Editing a nanobody against a Parcubacteria plasmid stabilization protein

The target was a plasmid stabilization protein from the Parcubacteria group, or possibly one domain of it: MRIFFDNKFIKDFKKLPRETHEDTDRLLALVKEDPFHSLLHTKKLGGPLAGLYSFRVKEYRVLFRIEKPDTVFLIEIGNRKDIYKK

The starting nanobody, numbered sequentially along its chain, was: QVQLQESGGGLVQAGGSLRLSCATSTHISSFNAMAWFRQAPGKEREFVAVLILVVSFTDYANSVKNRFTISRDNAKNTVYLQMNSLKPEDTAVYYCAAGDNLNNYLSAKYYDNWGQGTQVTVSS

Computed backbone of the complex, before any changes:
């Protein structure tokens, strides 16, 4: 899989603790292999967020979309309460 | 003002190896990504490899995958491109680039800083 990064994801990610950075790096290796890798526990989202997915990094969530055939687009990372807001 | 300087280009036989270097005038972590592009005569500049610095992530053009490896040395403020199993179609001027917009790191337009280029020539 190819992974692109929204500017919002990068800005939000830089504010997070170092240990979350290391965990995110490990999980991105799995996303590159398969965004539905069993260890990611990827969740398909519904309602206003229909068509998007998320996976967990500690108390944070990574919101992403898949652009066929081979691209994952990381949209944002944030606390569960903030990331699901609309 | 950031300056990028490529080195390590030259003439090599097909099947051979080269290592390109890109030295920066500032700490490499001041960018979100550093990348290599190349341009053959009469062709558009094309993506080769990227090192995402804000996360631990690398990516490659399909044509160089498993033959080229991008890496870094933070102490030397340098990014490398190890090129193995070189082919005549790898002949090009290789450019180092640095930027912060990662929406499509395949596109040269998202890189704000460029080196002068170093020539790589692969003879058959």
């Amino acid at each position: 899989m190819r992974i692109f990064f929204d500017n919002k994801f990068i800005k939000d990610f830089k504010k997070l603790p170092r240990e979350t950075h290391e965990d995110t790096d490990r999980l991105l290796a799995l996303v590159k292999e398969d965004p539905f890798h069993s260890l990611l526990h990827t969740k398909k989202l519904g309602g206003p967020l229909a068509g998007l997915y998320s996976f967990r990094v500690k108390e944070y969530r990574v919101l992403f979309r898949i652009e066929k055939p081979d691209t994952v687009f990381l949209i944002e990372i944030g606390n569960r309460k903030d990331i699901y807001k609309k | 003002q950031v300056q990028l300087q490529e080195s390590g280009g030259g003439l090599v036989q097909a099947g051979g190896s080269l290592r390109l270097s890109c030295a920066t005038s500032t700490h490499i972590s001041s960018f979100n990504a550093m990348a290599w592009f190349r341009q053959a005569p009469g062709k558009e500049r094309e993506f080769v490899a990227v090192l995402i610095l804000v996360v631990s992530f690398t990516d490659y053009a399909n044509s160089v995958k498993n033959r080229f490896t991008i890496s870094r040395d933070n102490a030397k403020n340098t990014v490398y491109l190890q090129m193995n199993s070189l082919k005549p179609e790898d002949t090009a001027v290789y450019y180092c680039a640095a930027g912060d917009n990662l929406n499509n790191y395949l596109s040269a337009k998202y890189y704000d800083n460029w080196g002068q280029g170093t020539q790589v020539t692969v003879s058959s």

All structures were computer models, and all effects on binding were predicted from them rather than measured.

Asp59Trp replaced a CDR2 aspartate that formed a salt bridge with target Arg2. The variant was predicted to bind about as well as the starting nanobody, which remained the working design. Trp59 lay against target Met1, Arg2 and Lys32, so broader packing may have made up for the lost charge pair.

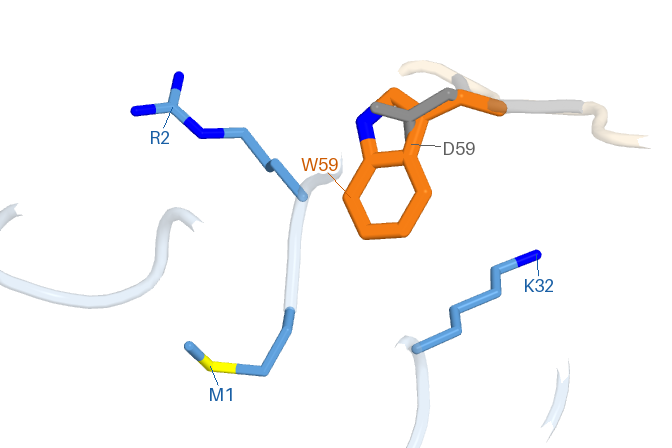
Asp59Trp is shown with the old side chain in gray, the new in orange, and target Met1, Arg2 and Lys32 in blue. Here and below, any dashes link polar atoms that lie close in one sampled model; the text goes by what most predictions agree on, which may be fewer bonds.

Ile52Leu + Tyr105Asp changed a CDR2 isoleucine touching target Phe5 and a CDR3 tyrosine that rested on target Phe4 and hydrogen-bonded to the Ile3 backbone. Modelling suggested far poorer binding. The nanobody could not be placed reliably. Losing the tyrosine's ring and hydrogen bond was a plausible cause, but neither edit was tested alone.

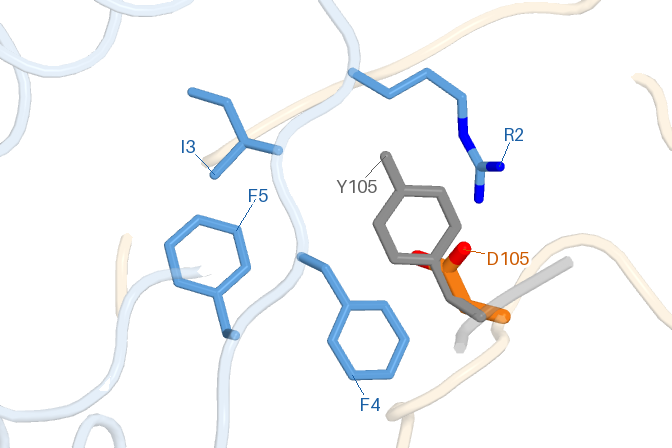
Tyr105Asp is shown with target Arg2, Ile3, Phe4 and Phe5.

Val55Leu + Phe57Ser altered two CDR2 residues: the valine touched target Phe5, Phe13 and Leu28, and the phenylalanine touched target Ile3, Phe5 and Lys32. The pair was expected to leave binding about the same and was not kept. Leu55 retained the valine's partners, while Ser57 made no lasting contact. Either the ring was dispensable or the larger leucine offset its loss.

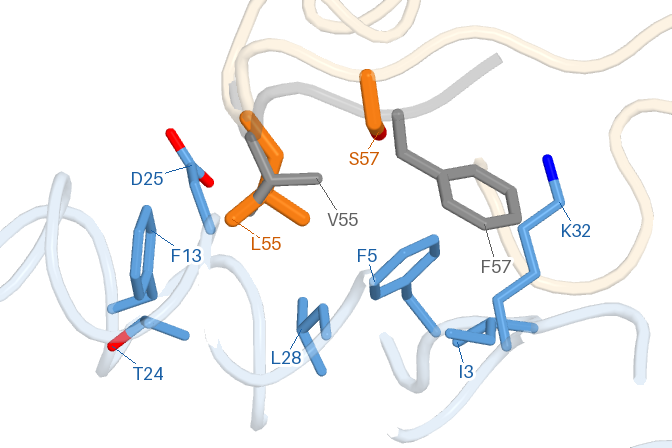
Val55Leu + Phe57Ser appears among target residues including Ile3, Phe5, Phe13, Leu28 and Lys32.

Leu102Phe enlarged a CDR3 leucine that packed against target Phe5 and Ile10 and shared a backbone hydrogen bond with Phe5. In the predictions, this edit strongly disfavored binding. Phe102 kept only the Ile10 contact, perhaps because the ring was too bulky to let the backbones meet.

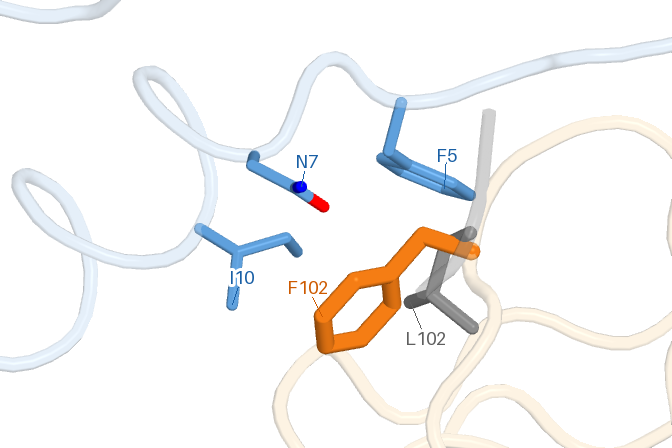
Leu102Phe is shown with target Phe5, Asn7 and Ile10.

Leu106Trp replaced a CDR3 leucine lying against target Arg2 and Phe4. The variant was predicted to bind much less tightly than the working design. No dependable binding arrangement emerged, so crowding by the large indole could only be guessed at.

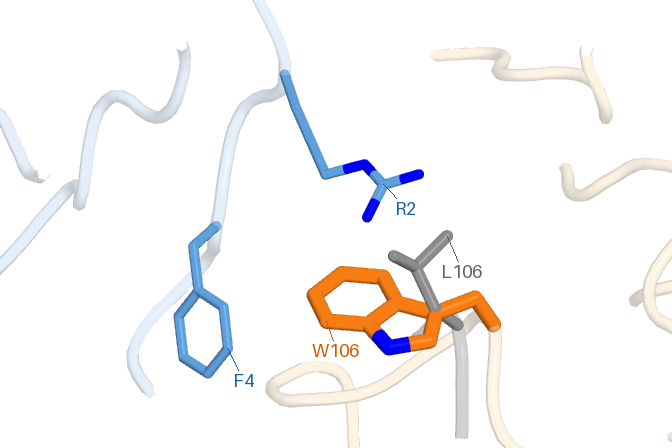
Leu106Trp appears beside target Arg2 and Phe4.

Leu106Glu put an acid in place of the same leucine, beside target Arg2 and Phe4. The calculations suggested essentially unchanged binding, and the leucine stayed. Glu106 lost Phe4 but formed a salt bridge with Arg2, while binder Asp59 lost its own. One charge pair had apparently been traded for another.

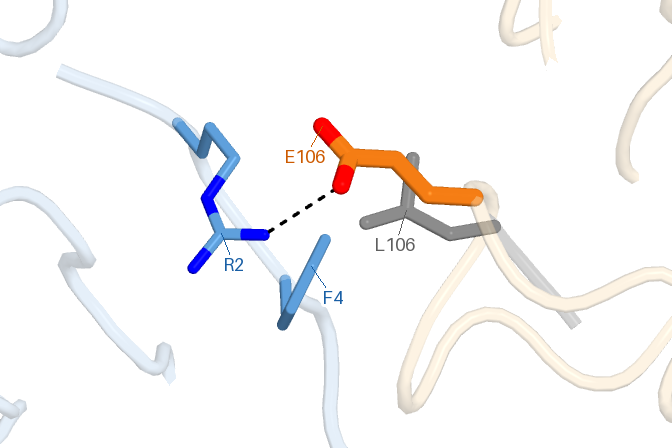
Leu106Glu is shown with target Arg2 and Phe4.

Leu102Ser put a small polar residue where leucine touched target Phe5 and Ile10. It was expected to weaken binding. Ser102 kept both contacts and the backbone bond, and added a hydrogen bond to the Phe5 backbone, but binder Ser56 and Asn104 lost target Asp25 and Phe4, respectively. The extra bond probably could not replace the leucine's buried nonpolar surface.

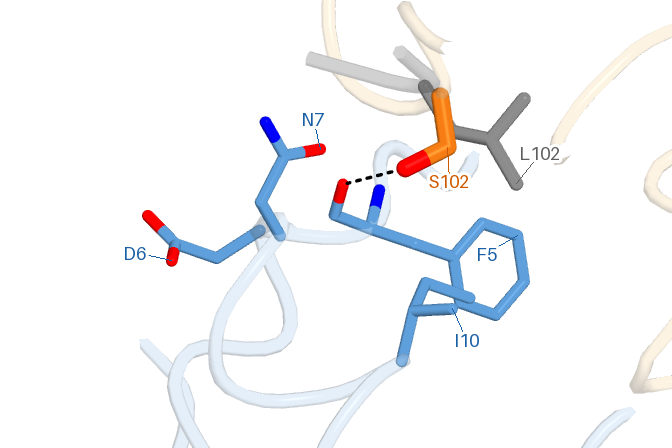
Leu102Ser appears with target Phe5, Asp6, Asn7 and Ile10.

Asp59Thr removed the charge that paired with target Arg2. As modelled, the edit disfavored binding. Thr59 only grazed target Lys32. Unlike tryptophan, it seemed too small to repay the missing salt bridge with packing.

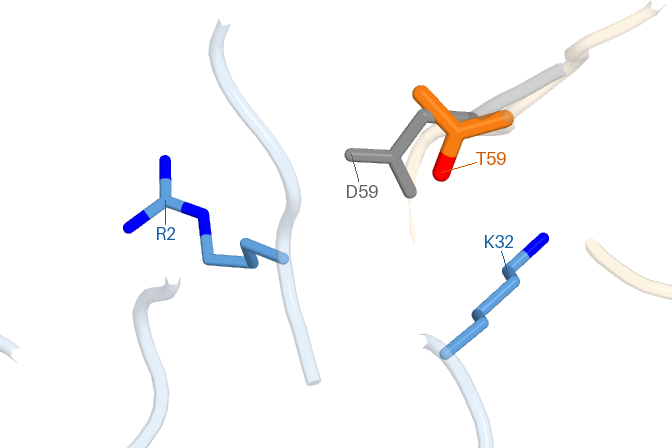
Asp59Thr is shown with target Arg2 and Lys32.

Asn101Thr changed a CDR3 residue that only brushed target Asn7. The variant was predicted to bind far less tightly than the working design. Thr101 had no stable partner. Binder Asn103 gained contacts with target Phe4 and Phe5, but binder Asn32, Val55 and Ser56 lost interactions with target Lys14, Leu28 and Asp25, respectively. Threonine, which branches next to the backbone, may have reshaped the loop and shifted the nanobody.

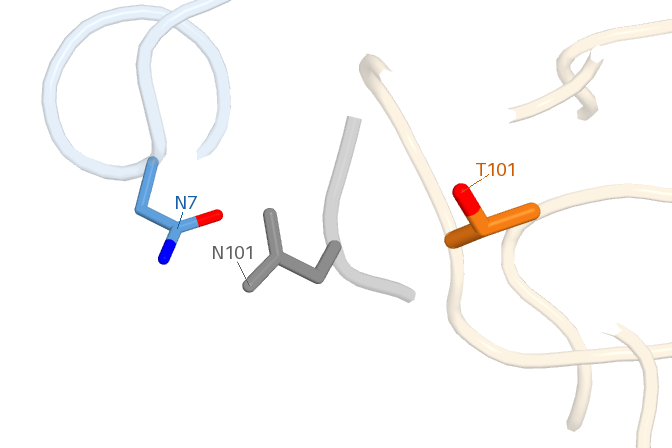
Asn101Thr appears beside target Asn7.

Leu102Lys brought a positive charge to the position facing target Phe5 and Ile10. Modelling pointed to much poorer binding. Lys102 made no persistent contact, and binder Asn32 moved from target Lys14 to Asn7 and Ile10. The cost of burying a charge on a nonpolar patch likely drove this rearrangement.

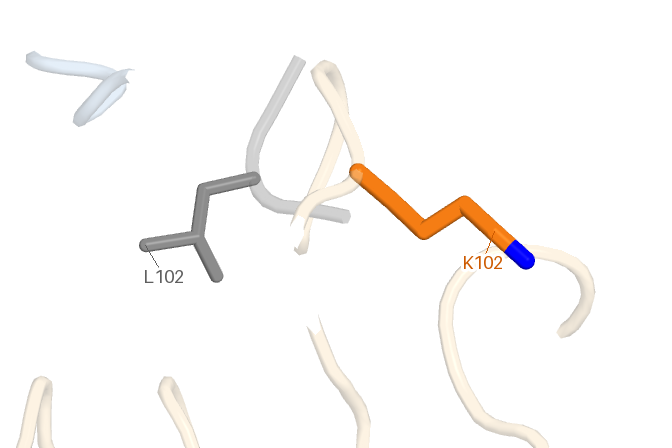
Leu102Lys is shown with the old binder laid onto the new pose and no target residue near enough to draw.

Asn103Gly removed a CDR3 side chain that rested on target Phe73. In the calculations, this strongly disfavored binding. Gly103 merely skimmed target Phe4 and Phe5, binder Leu102 lost its backbone bond to Phe5, and binder Asn104 left Phe4. Glycine's flexibility may have loosened this stretch of the loop.

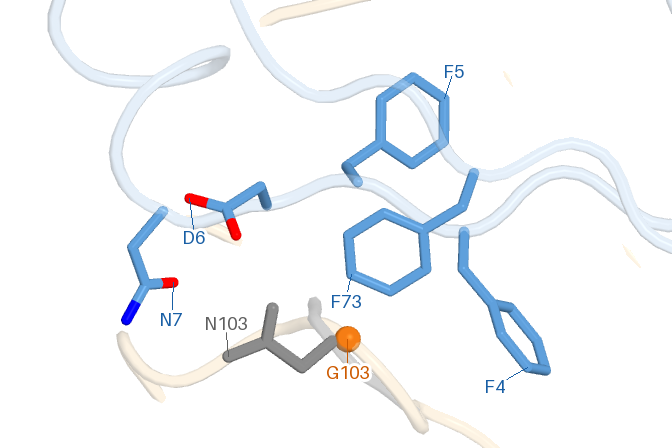
Asn103Gly appears with target Phe4 through Asn7 and Phe73.

Asn103Arg swapped the same asparagine on target Phe73 for a long, positive side chain. The variant was predicted to bind more tightly and became the working design. Arg103 kept the Phe73 contact and added a backbone hydrogen bond with target Phe5 and a salt bridge with target Asp6. Better backbone pairing and complementary charge could both have contributed.

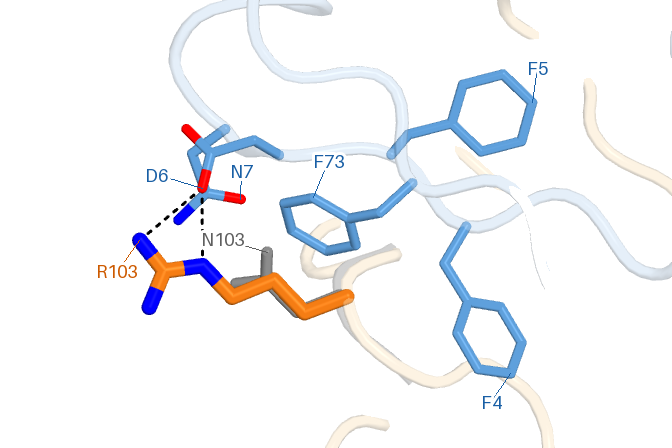
Asn103Arg is shown with target Phe4 through Asn7 and Phe73.

Phe57Tyr + Asn101Asp changed the ring then touching target Ile3 and Lys32 and the asparagine near target Asn7. The models suggested better binding, and both edits joined Arg103 in the working design. Tyr57 kept the ring's contacts, reached target Phe5 and hydrogen-bonded to the Ile3 backbone. Asp101, shaped much like asparagine, still hardly touched Asn7. The added hydroxyl offered a plausible explanation, but the edits' effects could not be separated.

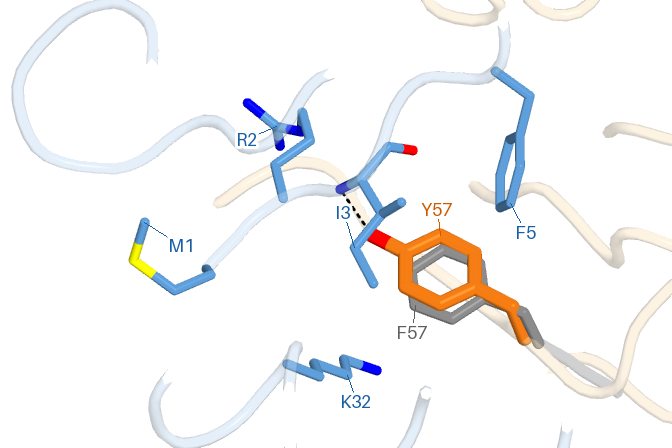
Phe57Tyr appears with target Met1, Arg2, Ile3, Phe5 and Lys32.

Tyr57Trp + Asp59Gln replaced the tyrosine bonded to target Ile3 and the aspartate paired with target Arg2. The pair was expected to weaken binding greatly. Trp57 reached target Leu28 but lacked the hydrogen bond, and Gln59 scarcely met Arg2. Binder Ser56 and Thr58 also lost their backbone bonds to target Asp25 and Lys32. Extra bulk apparently could not replace these polar links along CDR2.

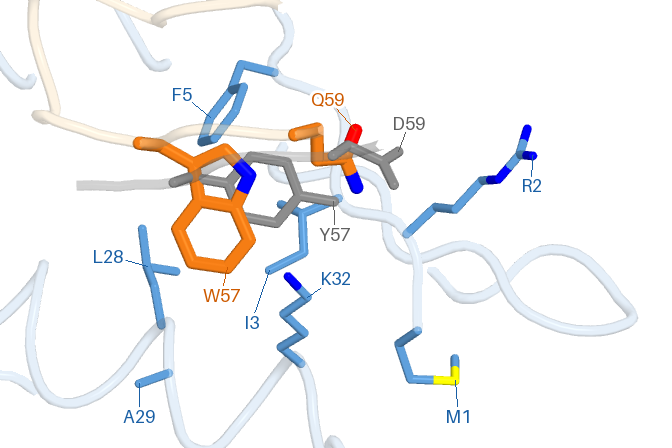
Tyr57Trp + Asp59Gln is shown among target residues including Arg2, Ile3, Phe5, Leu28 and Lys32.

Leu102Ile + Arg103Trp altered both residues bonded to the backbone of target Phe5; the leucine also touched target Ile10, and the arginine target Phe73. Together, the edits strongly disfavored binding in the predictions. Trp103 still lay on Phe73, but Ile102 only brushed target Asn7, and both backbone bonds disappeared. That loss likely mattered, though either edit could have caused it.

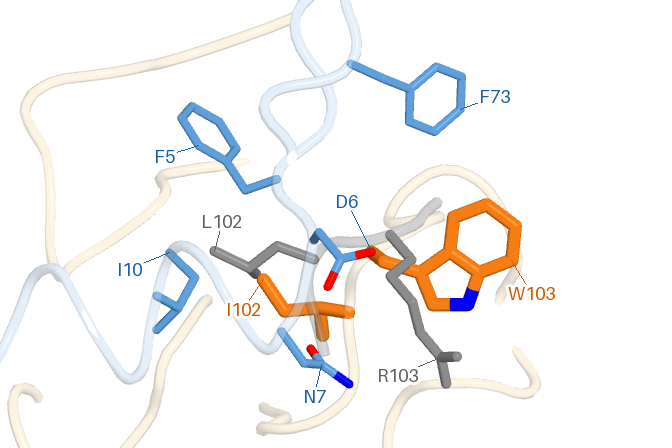
Leu102Ile + Arg103Trp appears with target Phe5, Asp6, Asn7, Ile10 and Phe73.

Leu102Val shortened the side chain on target Phe5 and Ile10. The variant was predicted to bind less tightly than the working design. Val102 still touched both, yet neither it nor binder Arg103 kept a backbone bond to Phe5. Being nonpolar was seemingly not enough without leucine's reach and shape.

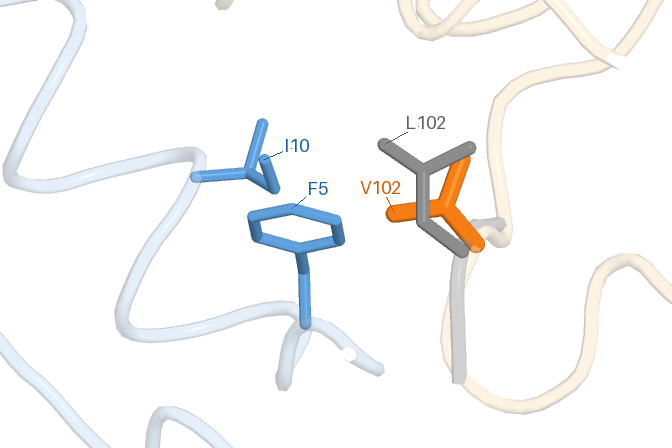
Leu102Val is shown with target Phe5 and Ile10.

Ile52Val + Ser56Lys changed an isoleucine by then only grazing target Phe5 and a serine that lay against target Asp25 and bonded to it through its own backbone. Modelling suggested better binding, and both edits were kept. Val52 and Lys56 made the same contacts as their predecessors, leaving the gain unexplained. Lysine might have been attracted to the acidic Asp25, but no salt bridge appeared and neither edit was tested alone.

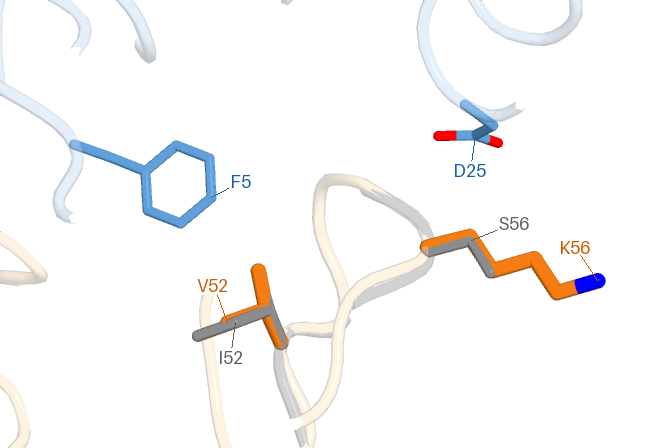
Ile52Val + Ser56Lys appears with target Phe5 and Asp25.

The best design overall carried Ile52Val + Ser56Lys + Phe57Tyr + Asn101Asp + Asn103Arg. Its interface was modelled with confidence, and it was predicted to bind far better than the starting nanobody. Its sequence was: QVQLQESGGGLVQAGGSLRLSCATSTHISSFNAMAWFRQAPGKEREFVAVLVLVVKYTDYANSVKNRFTISRDNAKNTVYLQMNSLKPEDTAVYYCAAGDDLRNYLSAKYYDNWGQGTQVTVSS

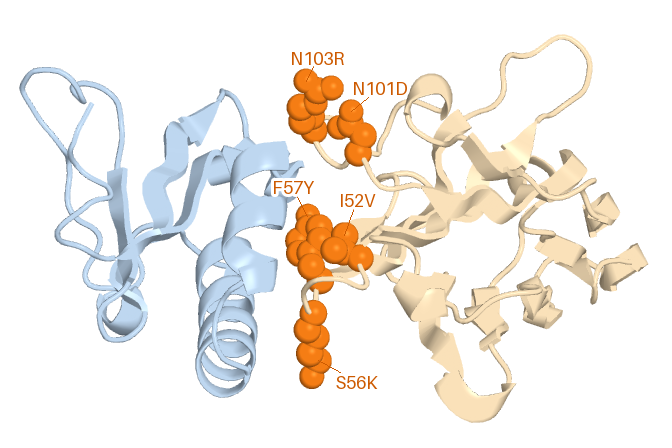
The whole final complex is shown with the target in pale blue, the binder in pale orange and the changed side chains as orange spheres.

For this target, the predictions favored a CDR3 that paired with the backbone of the strand from Arg2 to Phe5 and covered its aromatic side chains. Binder position 102 preferred leucine to every alternative tried. Position 103 did best with arginine, whose backbone bond and contact with target Phe73 persisted in the final model although its salt bridge did not. Binder Tyr105 and Leu106 covered target Arg2 and Phe4, with glutamate tolerated at 106, and position 101 accommodated asparagine or aspartate.

In CDR2, the favored design set nonpolar Val54 and Val55 against the patch around target Phe13, Lys56 beside target Asp25, and Tyr57 within hydrogen-bonding reach of the target Ile3 backbone. Position 59 appeared to need a hold on target Arg2, through either aspartate's charge or tryptophan's broad surface. The predictions argued against threonine at binder positions 59 and 101, glycine at 103, tryptophan at 106, and edits that broke the backbone pairing with target Phe5.